Editing a minibinder against a Prymnesiophyceae methyltransferase type 12 domain-containing protein

Target sequence: PEGRRIGALEVGAGTGGTAAQVLPVLAPACDRYIFTDVSDFFLRQAARRFGSFACFEAALLNIDADPRLQGFASHELDLVVAANVLHATPSVLTALRHCRQLLRPGGALVVNEAVRVFRFVQVVFGQTDGWWLF

Starting binder, 73 residues: SDDDDKRAVAEALVRFVMRLRDHPDDAEELAKEFLEVAKKYNQSINGLIILNVNGSDIAVPYDSDEGIIIVYR

Here is the predicted structure of the unmutated complex.
């Protein structure tokens, strides 16, 4: 649309493999691509690599803790990407809840995990009591 | 090539997000179209998409041998 651009955030973005593929394609339609990780080292490297993109931002985010307390507004983003990160969190359900909290109505969370992803996660999410945790 | 495949998936993701913004009622169909591209170009990755449309969550199953299905209510 003429006035609204895509707001996106990457959880646990690491060395920037996902951003390297997505940013060049998304940037023309994107006003914020928030590259997040718990490691300041990765954030500084990402800023050197991607900082020329006007939409690029680097920020610390521990997805296991409430994003509101870390400076992230709720329900504002169109896209959250979690590539190869959720399996390493202490509670996948908590991490997913926090990702959902970042998304505006109509936004999408895209999770990309290896093939061994998560008989554990599937069992937790497959129980009817767990599907409405948000 | 491997880089061409990664770029094709990134392009499909961007197309998905932009179409979802403009046509939120088509969310499930759009997500399935993106996942078909991702599956075509990356045989070792399983994915899931969690959508929050009109206050109701829609999880689009990405079914492989060990796929993940999420249904939000």
């Amino acid at each position: 649309p003429e006035g609204r651009r895509i707001g996106a955030l990457e959880v646990g973005a690491g060395t920037g493999g996902t951003a390297a593929q997505v940013l060049p394609v998304l940037a023309p339609a994107c006003d914020r691509y928030i590259f997040t990780d718990v490691s300041d080292f990765f954030l500084r490297q990402a800023a050197r690599r991607f900082g020329s993109f006007a939409c690029f931002e680097a920020a610390l985010l521990n997805i296991d803790a409430d994003p509101r307390l870390q400076g992230f507004a709720s329900h504002e983003l169109d896209l959250v990407v979690a590539a190869n990160v959720l399996h390493a969190t202490p509670s996948v359900l908590t991490a997913l809840r926090h990702c959902r909290q970042l998304l505006r109505p109509g936004g999408a969370l895209v999770v990309n995990e290896a093939v061994r992803v998560f008989r554990f996660v599937q069992v937790v999410f497959g129980q009817t009591d767990g599907w409405w945790l948000f | 090539s491997d880089d061409d495949d990664k770029r094709a998936v990134a392009e499909a993701l961007v197309r998905f997000v932009m179409r979802l913004r403009d046509h939120p009622d088509d969310a499930e169909e759009l997500a399935k179209e993106f996942l078909e591209v991702a599956k075509k170009y990356n045989q070792s990755i399983n994915g899931l998409i969690i959508l929050n449309v009109n206050g109701s969550d829609i999880a689009v199953p990405y079914d492989s041998d060990e796929g993940i299905i999420i249904v939000y209510r």

The binder's first helix lies against target Gln21, Val22, Val25, Leu26 and Leu79. Its first strand and the preceding loop form backbone hydrogen bonds along the target from Gly106 to Glu113. All structures and binding changes here are computed, not measured. Each mutant is made from the reference, the best design so far. Edited residues are the binder's, and their contact partners are the target's.

The first mutant carries Asp22His and Glu66Asp. Helix residue Asp22 has no steady contact, while loop residue Glu66 forms a salt bridge with target Arg119. The mutant is predicted to perform worse than the reference. His22 grazes Glu2, and Asp66 loses the bridge, perhaps because it is too short.

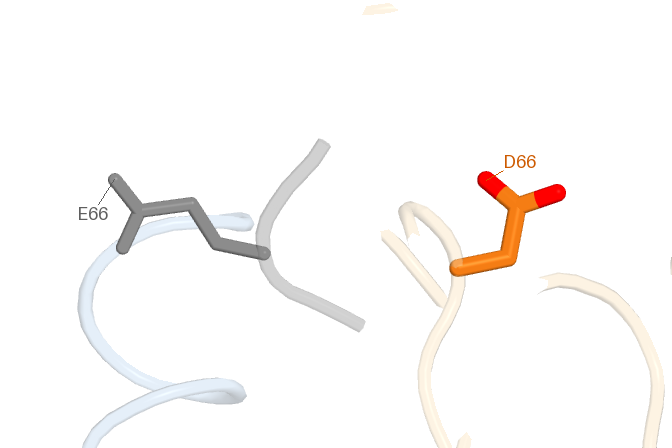
Glu66Asp, with the old binder overlaid on the new pose, old side chain gray and new orange; target residues, blue elsewhere, are too distant to draw. Throughout, dashed lines are the polar contacts of just the one model drawn; some don't hold up in repeat predictions, and the text doesn't count them.

Next come Phe16Met and Ile50Trp. Phe16, in the helix, rests on target Ala108, and Ile50, in the first strand, packs and pairs backbones with Leu109. Predicted binding moves sharply downward. No reliable pose emerges, so contacts cannot explain this, though tryptophan may be too bulky here.

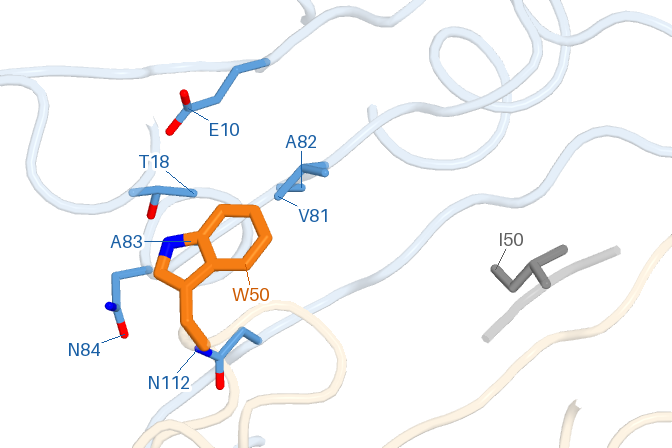
Ile50Trp on the earlier pose, with target Glu10, Thr18, Val81, Asn84 and Asn112.

Arg7Ile and Leu13Phe change helix residues that touch target Val25 and Leu79, respectively. What they do to modelled binding is greatly reduce it. The binder cannot be placed with confidence. Crowding by the larger Phe13 is one possibility.

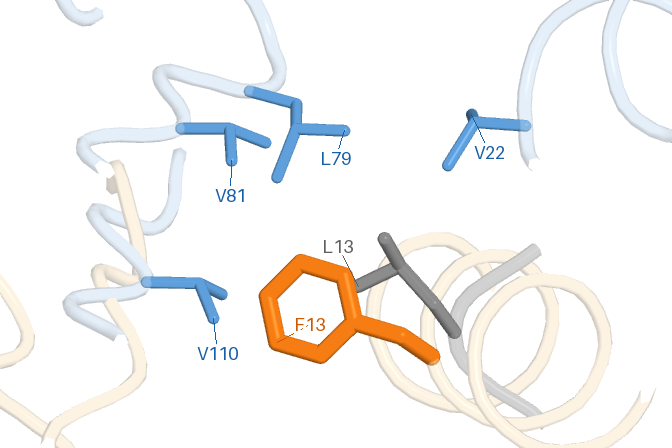
Leu13Phe on the earlier pose, with target Val22, Leu79, Val81 and Val110.

Asn52Asp and Asp57Trp alter the first two strands, where Asn52 pairs backbones with target Gly106 and Asp57 forms a salt bridge with Arg100. The mutant shows much weaker predicted binding. Its pose is uncertain. Trp57 cannot form the bridge, and a charge at 52 may be costly to bury.

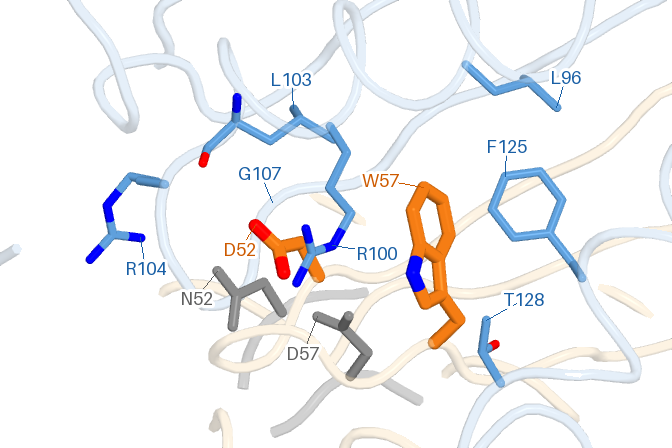
Asp57Trp and Asn52Asp, with target Leu96, Arg100, Leu103 and Phe125.

Arg21Tyr comes with Leu51Phe. Helix residue Arg21 touches target Ile6 and bonds to the backbone of Arg4 despite their like charges, while strand residue Leu51 rests on Ala108. The edits appear to impair predicted binding. In a shifted pose, Tyr21 still bonds to Arg4 but trades Ile6 for Asp78 and Arg104, and Phe51 stays on Ala108. Any relief of charge repulsion seems insufficient to offset the altered fit.

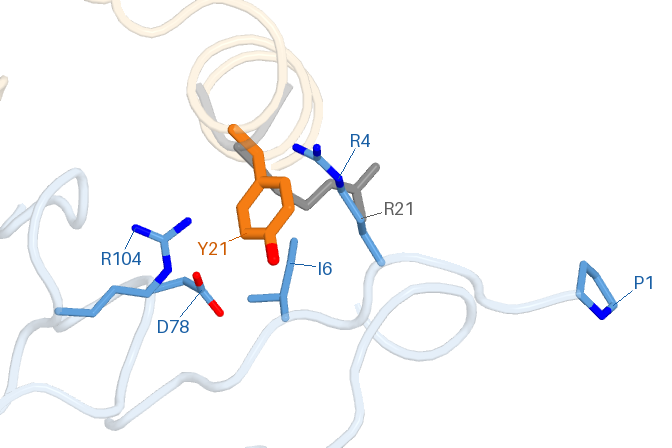
Arg21Tyr, with target Arg4, Ile6, Asp78 and Arg104.

Gly47Ile and Ile68Arg follow. Gly47, in the first strand, grazes target Val111, and Ile68, in the third, has no steady partner. The expected effect on affinity is beneficial. Ile47 packs against Asn112, and Arg68 brushes Gln122. A branched side chain may add surface and steady the strand, though neither edit is isolated. Both carry forward.

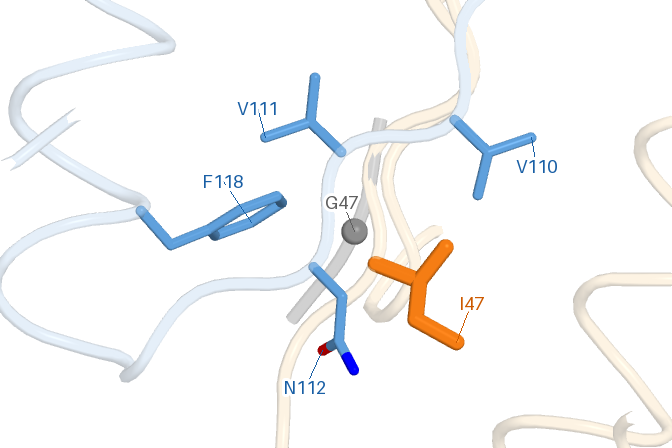
Gly47Ile, with target Val110, Val111, Asn112 and Phe118.

The next mutant has Val14His and Leu48Tyr. Helix residue Val14 sits on target Val25 and Leu26, while strand residue Leu48 pairs backbones with Val111 and touches Phe118. It is predicted to perform far worse than the reference. Both positions keep their partners, but the pose shifts, parting binder Ala10 from target Gln21 and Val22, and binder Arg21 from target Ile6. The larger, more polar rings probably fit these hydrophobic patches poorly.

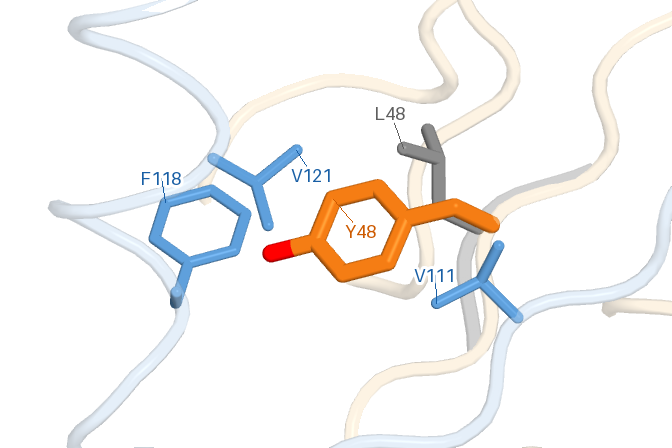
Leu48Tyr, with target Val111, Phe118 and Val121.

Ile50Val and Tyr72His change strand residues lying against target Leu109 and Trp131, respectively. Computed binding moves in neither direction, and the reference stays. Val50 loses its backbone bond but touches Leu109 and Trp132, while His72 skims Gly130 through Leu133. Valine may preserve enough hydrophobic contact.

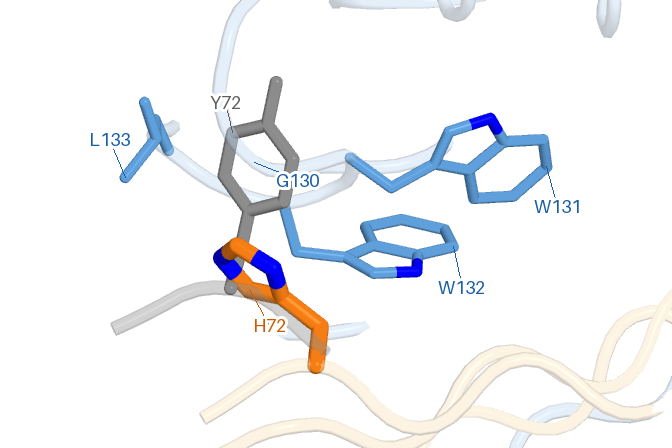
Tyr72His, old binder overlaid on the new pose, with target Gly130 through Leu133.

Ile45Asp and Asn52Phe lie at opposite ends of the first strand. Loop residue Ile45 touches target Asn112, and Asn52 pairs backbones with Gly106 and Gly107. What the edits do to predicted binding is improve it. In a shifted pose, Asp45 pairs backbones with Val115 and Phe52 rests on Ala108. Binder Asn46 and Ile47 gain hydrogen bonds to target Asn112 and Glu113, respectively, so longer pairing may explain the gain. Both edits enter the reference.

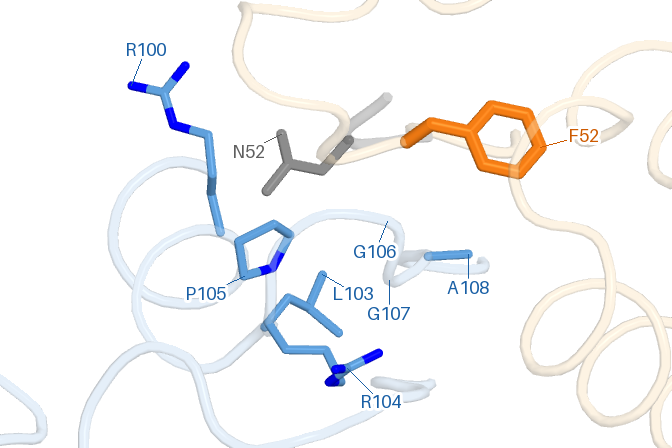
Asn52Phe, with target Arg100 and Leu103 through Ala108.

Leu13Phe returns alongside Leu51Gly. Leu13 touches target Leu79, and Leu51 now packs and pairs backbones with Leu109. The mutant shows greatly reduced binding in the model. Phe13 adds Val22 and Val110, but Gly51 only grazes Gly107. The pose shifts, and binder Ala10, Phe16 and Phe34 lose contacts. Glycine may loosen the strand while phenylalanine displaces the helix.

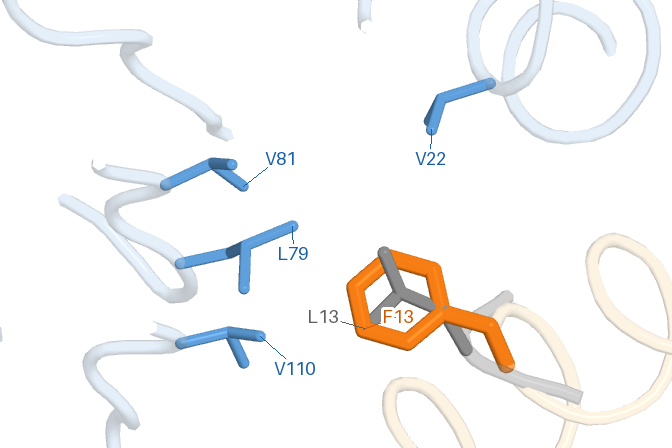
Leu13Phe, with target Val22, Leu79, Val81 and Val110.

Met18Asn is paired with Asp45Glu. Helix residue Met18 rests on target Ala29, and Asp45 bonds to the Val115 backbone. The edits appear to impair predicted binding severely. Both new residues make only glancing contact in a shifted pose, and binder Asn46 loses its bond to target Asn112. A new salt bridge from binder Asp65 to target Arg119 apparently cannot compensate.

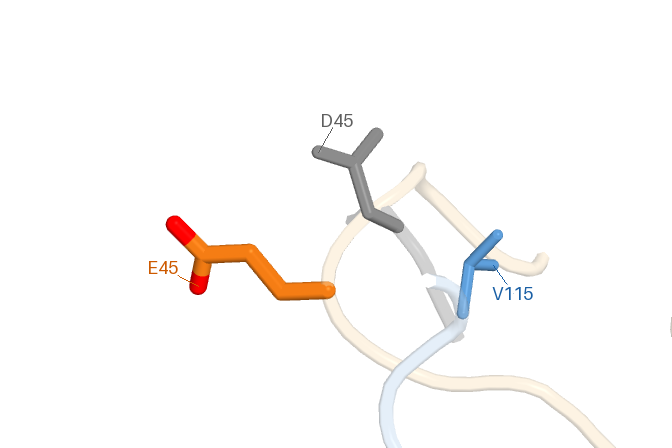
Asp45Glu, with target Val115.

Ser64Pro and Ile70Thr replace a loop residue without steady contacts and a third-strand residue that brushes target Trp132 and Phe134. No effect on affinity is expected, and neither edit is kept. Neither new residue holds a contact, which suggests these positions are peripheral.

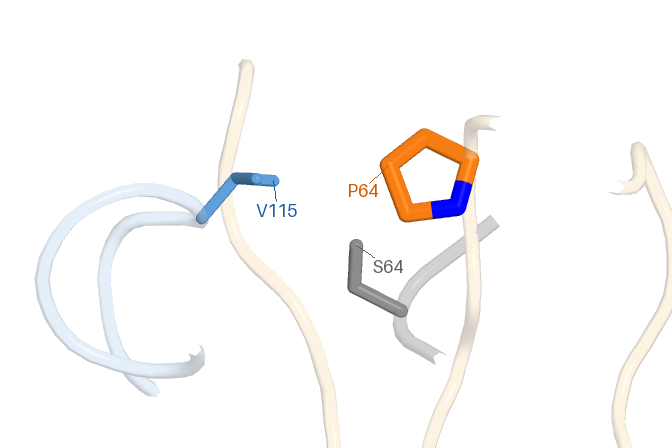
Ser64Pro, old binder overlaid on the new pose, with target Val115.

Ala59Leu and Tyr72Phe change second- and third-strand residues that currently lack steady partners. The mutant is predicted to perform on par with the reference, which stays. Leu59 remains free, while Phe72 meets target Leu96 and Trp131, apparently to little benefit.

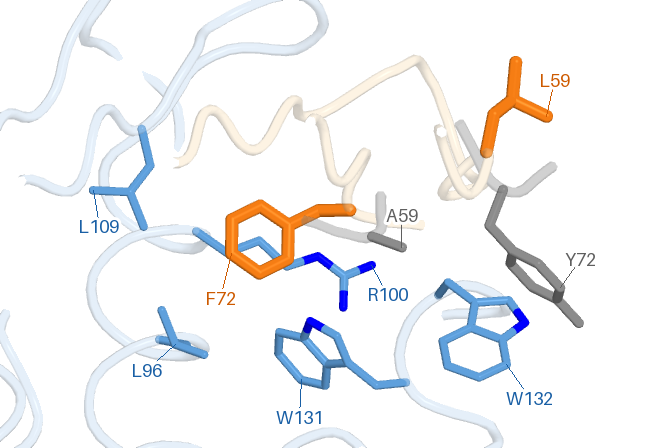
Tyr72Phe and Ala59Leu, old binder overlaid on the new pose, with target Leu96, Arg100 and Trp131.

Asn46Gln and Asp57Asn come next. Loop residue Asn46 bonds to target Asn112 and touches Glu113, and Asp57 bridges to Arg100. Predicted binding holds level, leaving the reference unchanged. Gln46 bonds to Asn84 and Asn112, while Asn57 loses the salt bridge. Either the bridge matters little or the added bond offsets its loss.

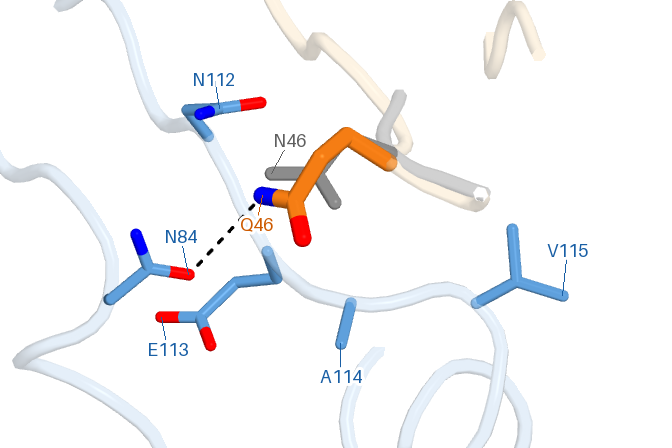
Asn46Gln, with target Asn84 and Asn112 through Val115.

Ile50Phe comes with Pro61Asn. Ile50 now only skims target Ala108 through Val110, and Pro61, in the second strand, has no steady contact. What the pair does to computed binding is improve it. The pose shifts, and Phe50 pairs backbones with Leu109 and nestles among Leu96, Leu109, Val111, Val121 and Phe125. Asn61 grazes Phe118 and Gln122. Binder Asn46 and Leu48 gain backbone bonds as Asp45 loses its own. Phenylalanine plausibly fills a pocket that isoleucine and valine underfill and tryptophan may overfill, although Asn61 could contribute. Both edits are kept.

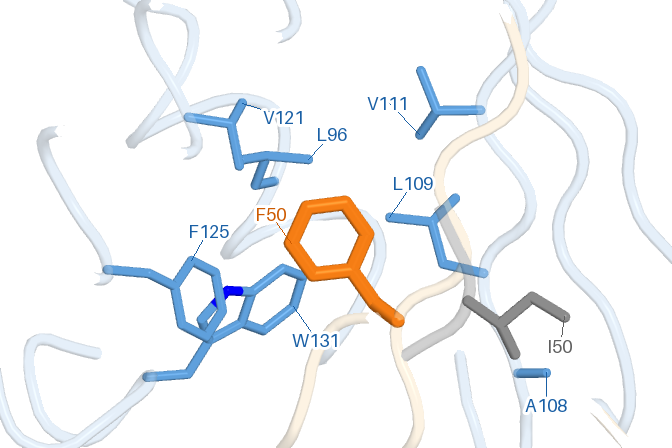
Ile50Phe, with target Leu96, Leu109, Val111, Val121 and Phe125.

Leu48Tyr is now combined with Tyr72Arg. Leu48 pairs backbones with target Val111 and touches Phe118 and Val121, while Tyr72 bonds to Gln122 and touches Phe125. The mutant shows reduced predicted binding. Tyr48 moves to Asn112, Arg72 brushes Thr128 and Asp129, and binder Phe50 loses its Leu96 contact and Leu109 backbone bond. Both mutants containing Tyr48 shift the pose, suggesting that its ring fits poorly.

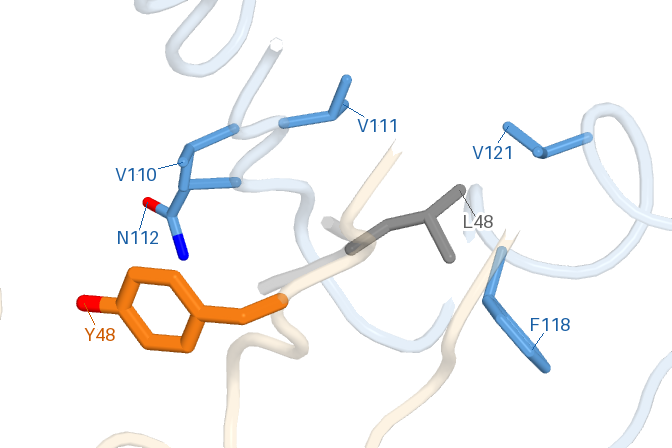
Leu48Tyr, with target Val111, Asn112, Phe118 and Val121.

The best design carries Ile45Asp, Gly47Ile, Ile50Phe, Asn52Phe, Pro61Asn and Ile68Arg. It is predicted to bind far better than the start, with a confidently modelled interface.

Final sequence: SDDDDKRAVAEALVRFVMRLRDHPDDAEELAKEFLEVAKKYNQSDNILIFLFVNGSDIAVNYDSDEGRIIVYR

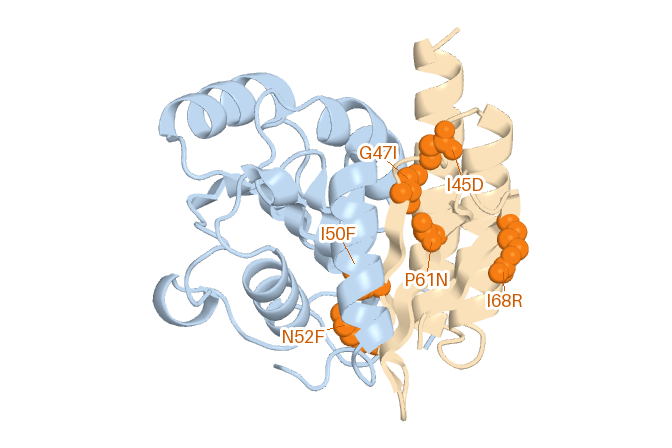
The final complex, target pale blue and binder pale orange, with side chains that differ from the start as orange spheres.

The predictions favor a binder strand that pairs with the target's backbone and adds well-sized hydrophobic side chains. Binder Asn46, Leu48, Phe50 and Phe52 carry that pairing. Leucine at 48 suits target Phe118 and Val121, phenylalanine at 50 the pocket around Leu109 and Phe125, and phenylalanine at 52 the surface of Arg100 and Leu103. Nearby, binder Asp45 and Ile47 accompany predicted gains.

On the helix, the favored design keeps compact Ala10 and Val14 against the target's Gln21 to Leu26 stretch, hydrophobic Val17 and Met18 on Ile6, Phe16 and Leu20 on Ala108, and Arg21 at the Arg4 backbone. Salt bridges to target Arg100 and Arg119 seem secondary.

The predictions disfavor binders with rings at 13, 14 or 48, tryptophan at 50 or 57, glycine or phenylalanine at 51, asparagine at 18, glutamate at 45 or aspartate at 52. Because every edit comes with a partner, each single-position preference remains an inference.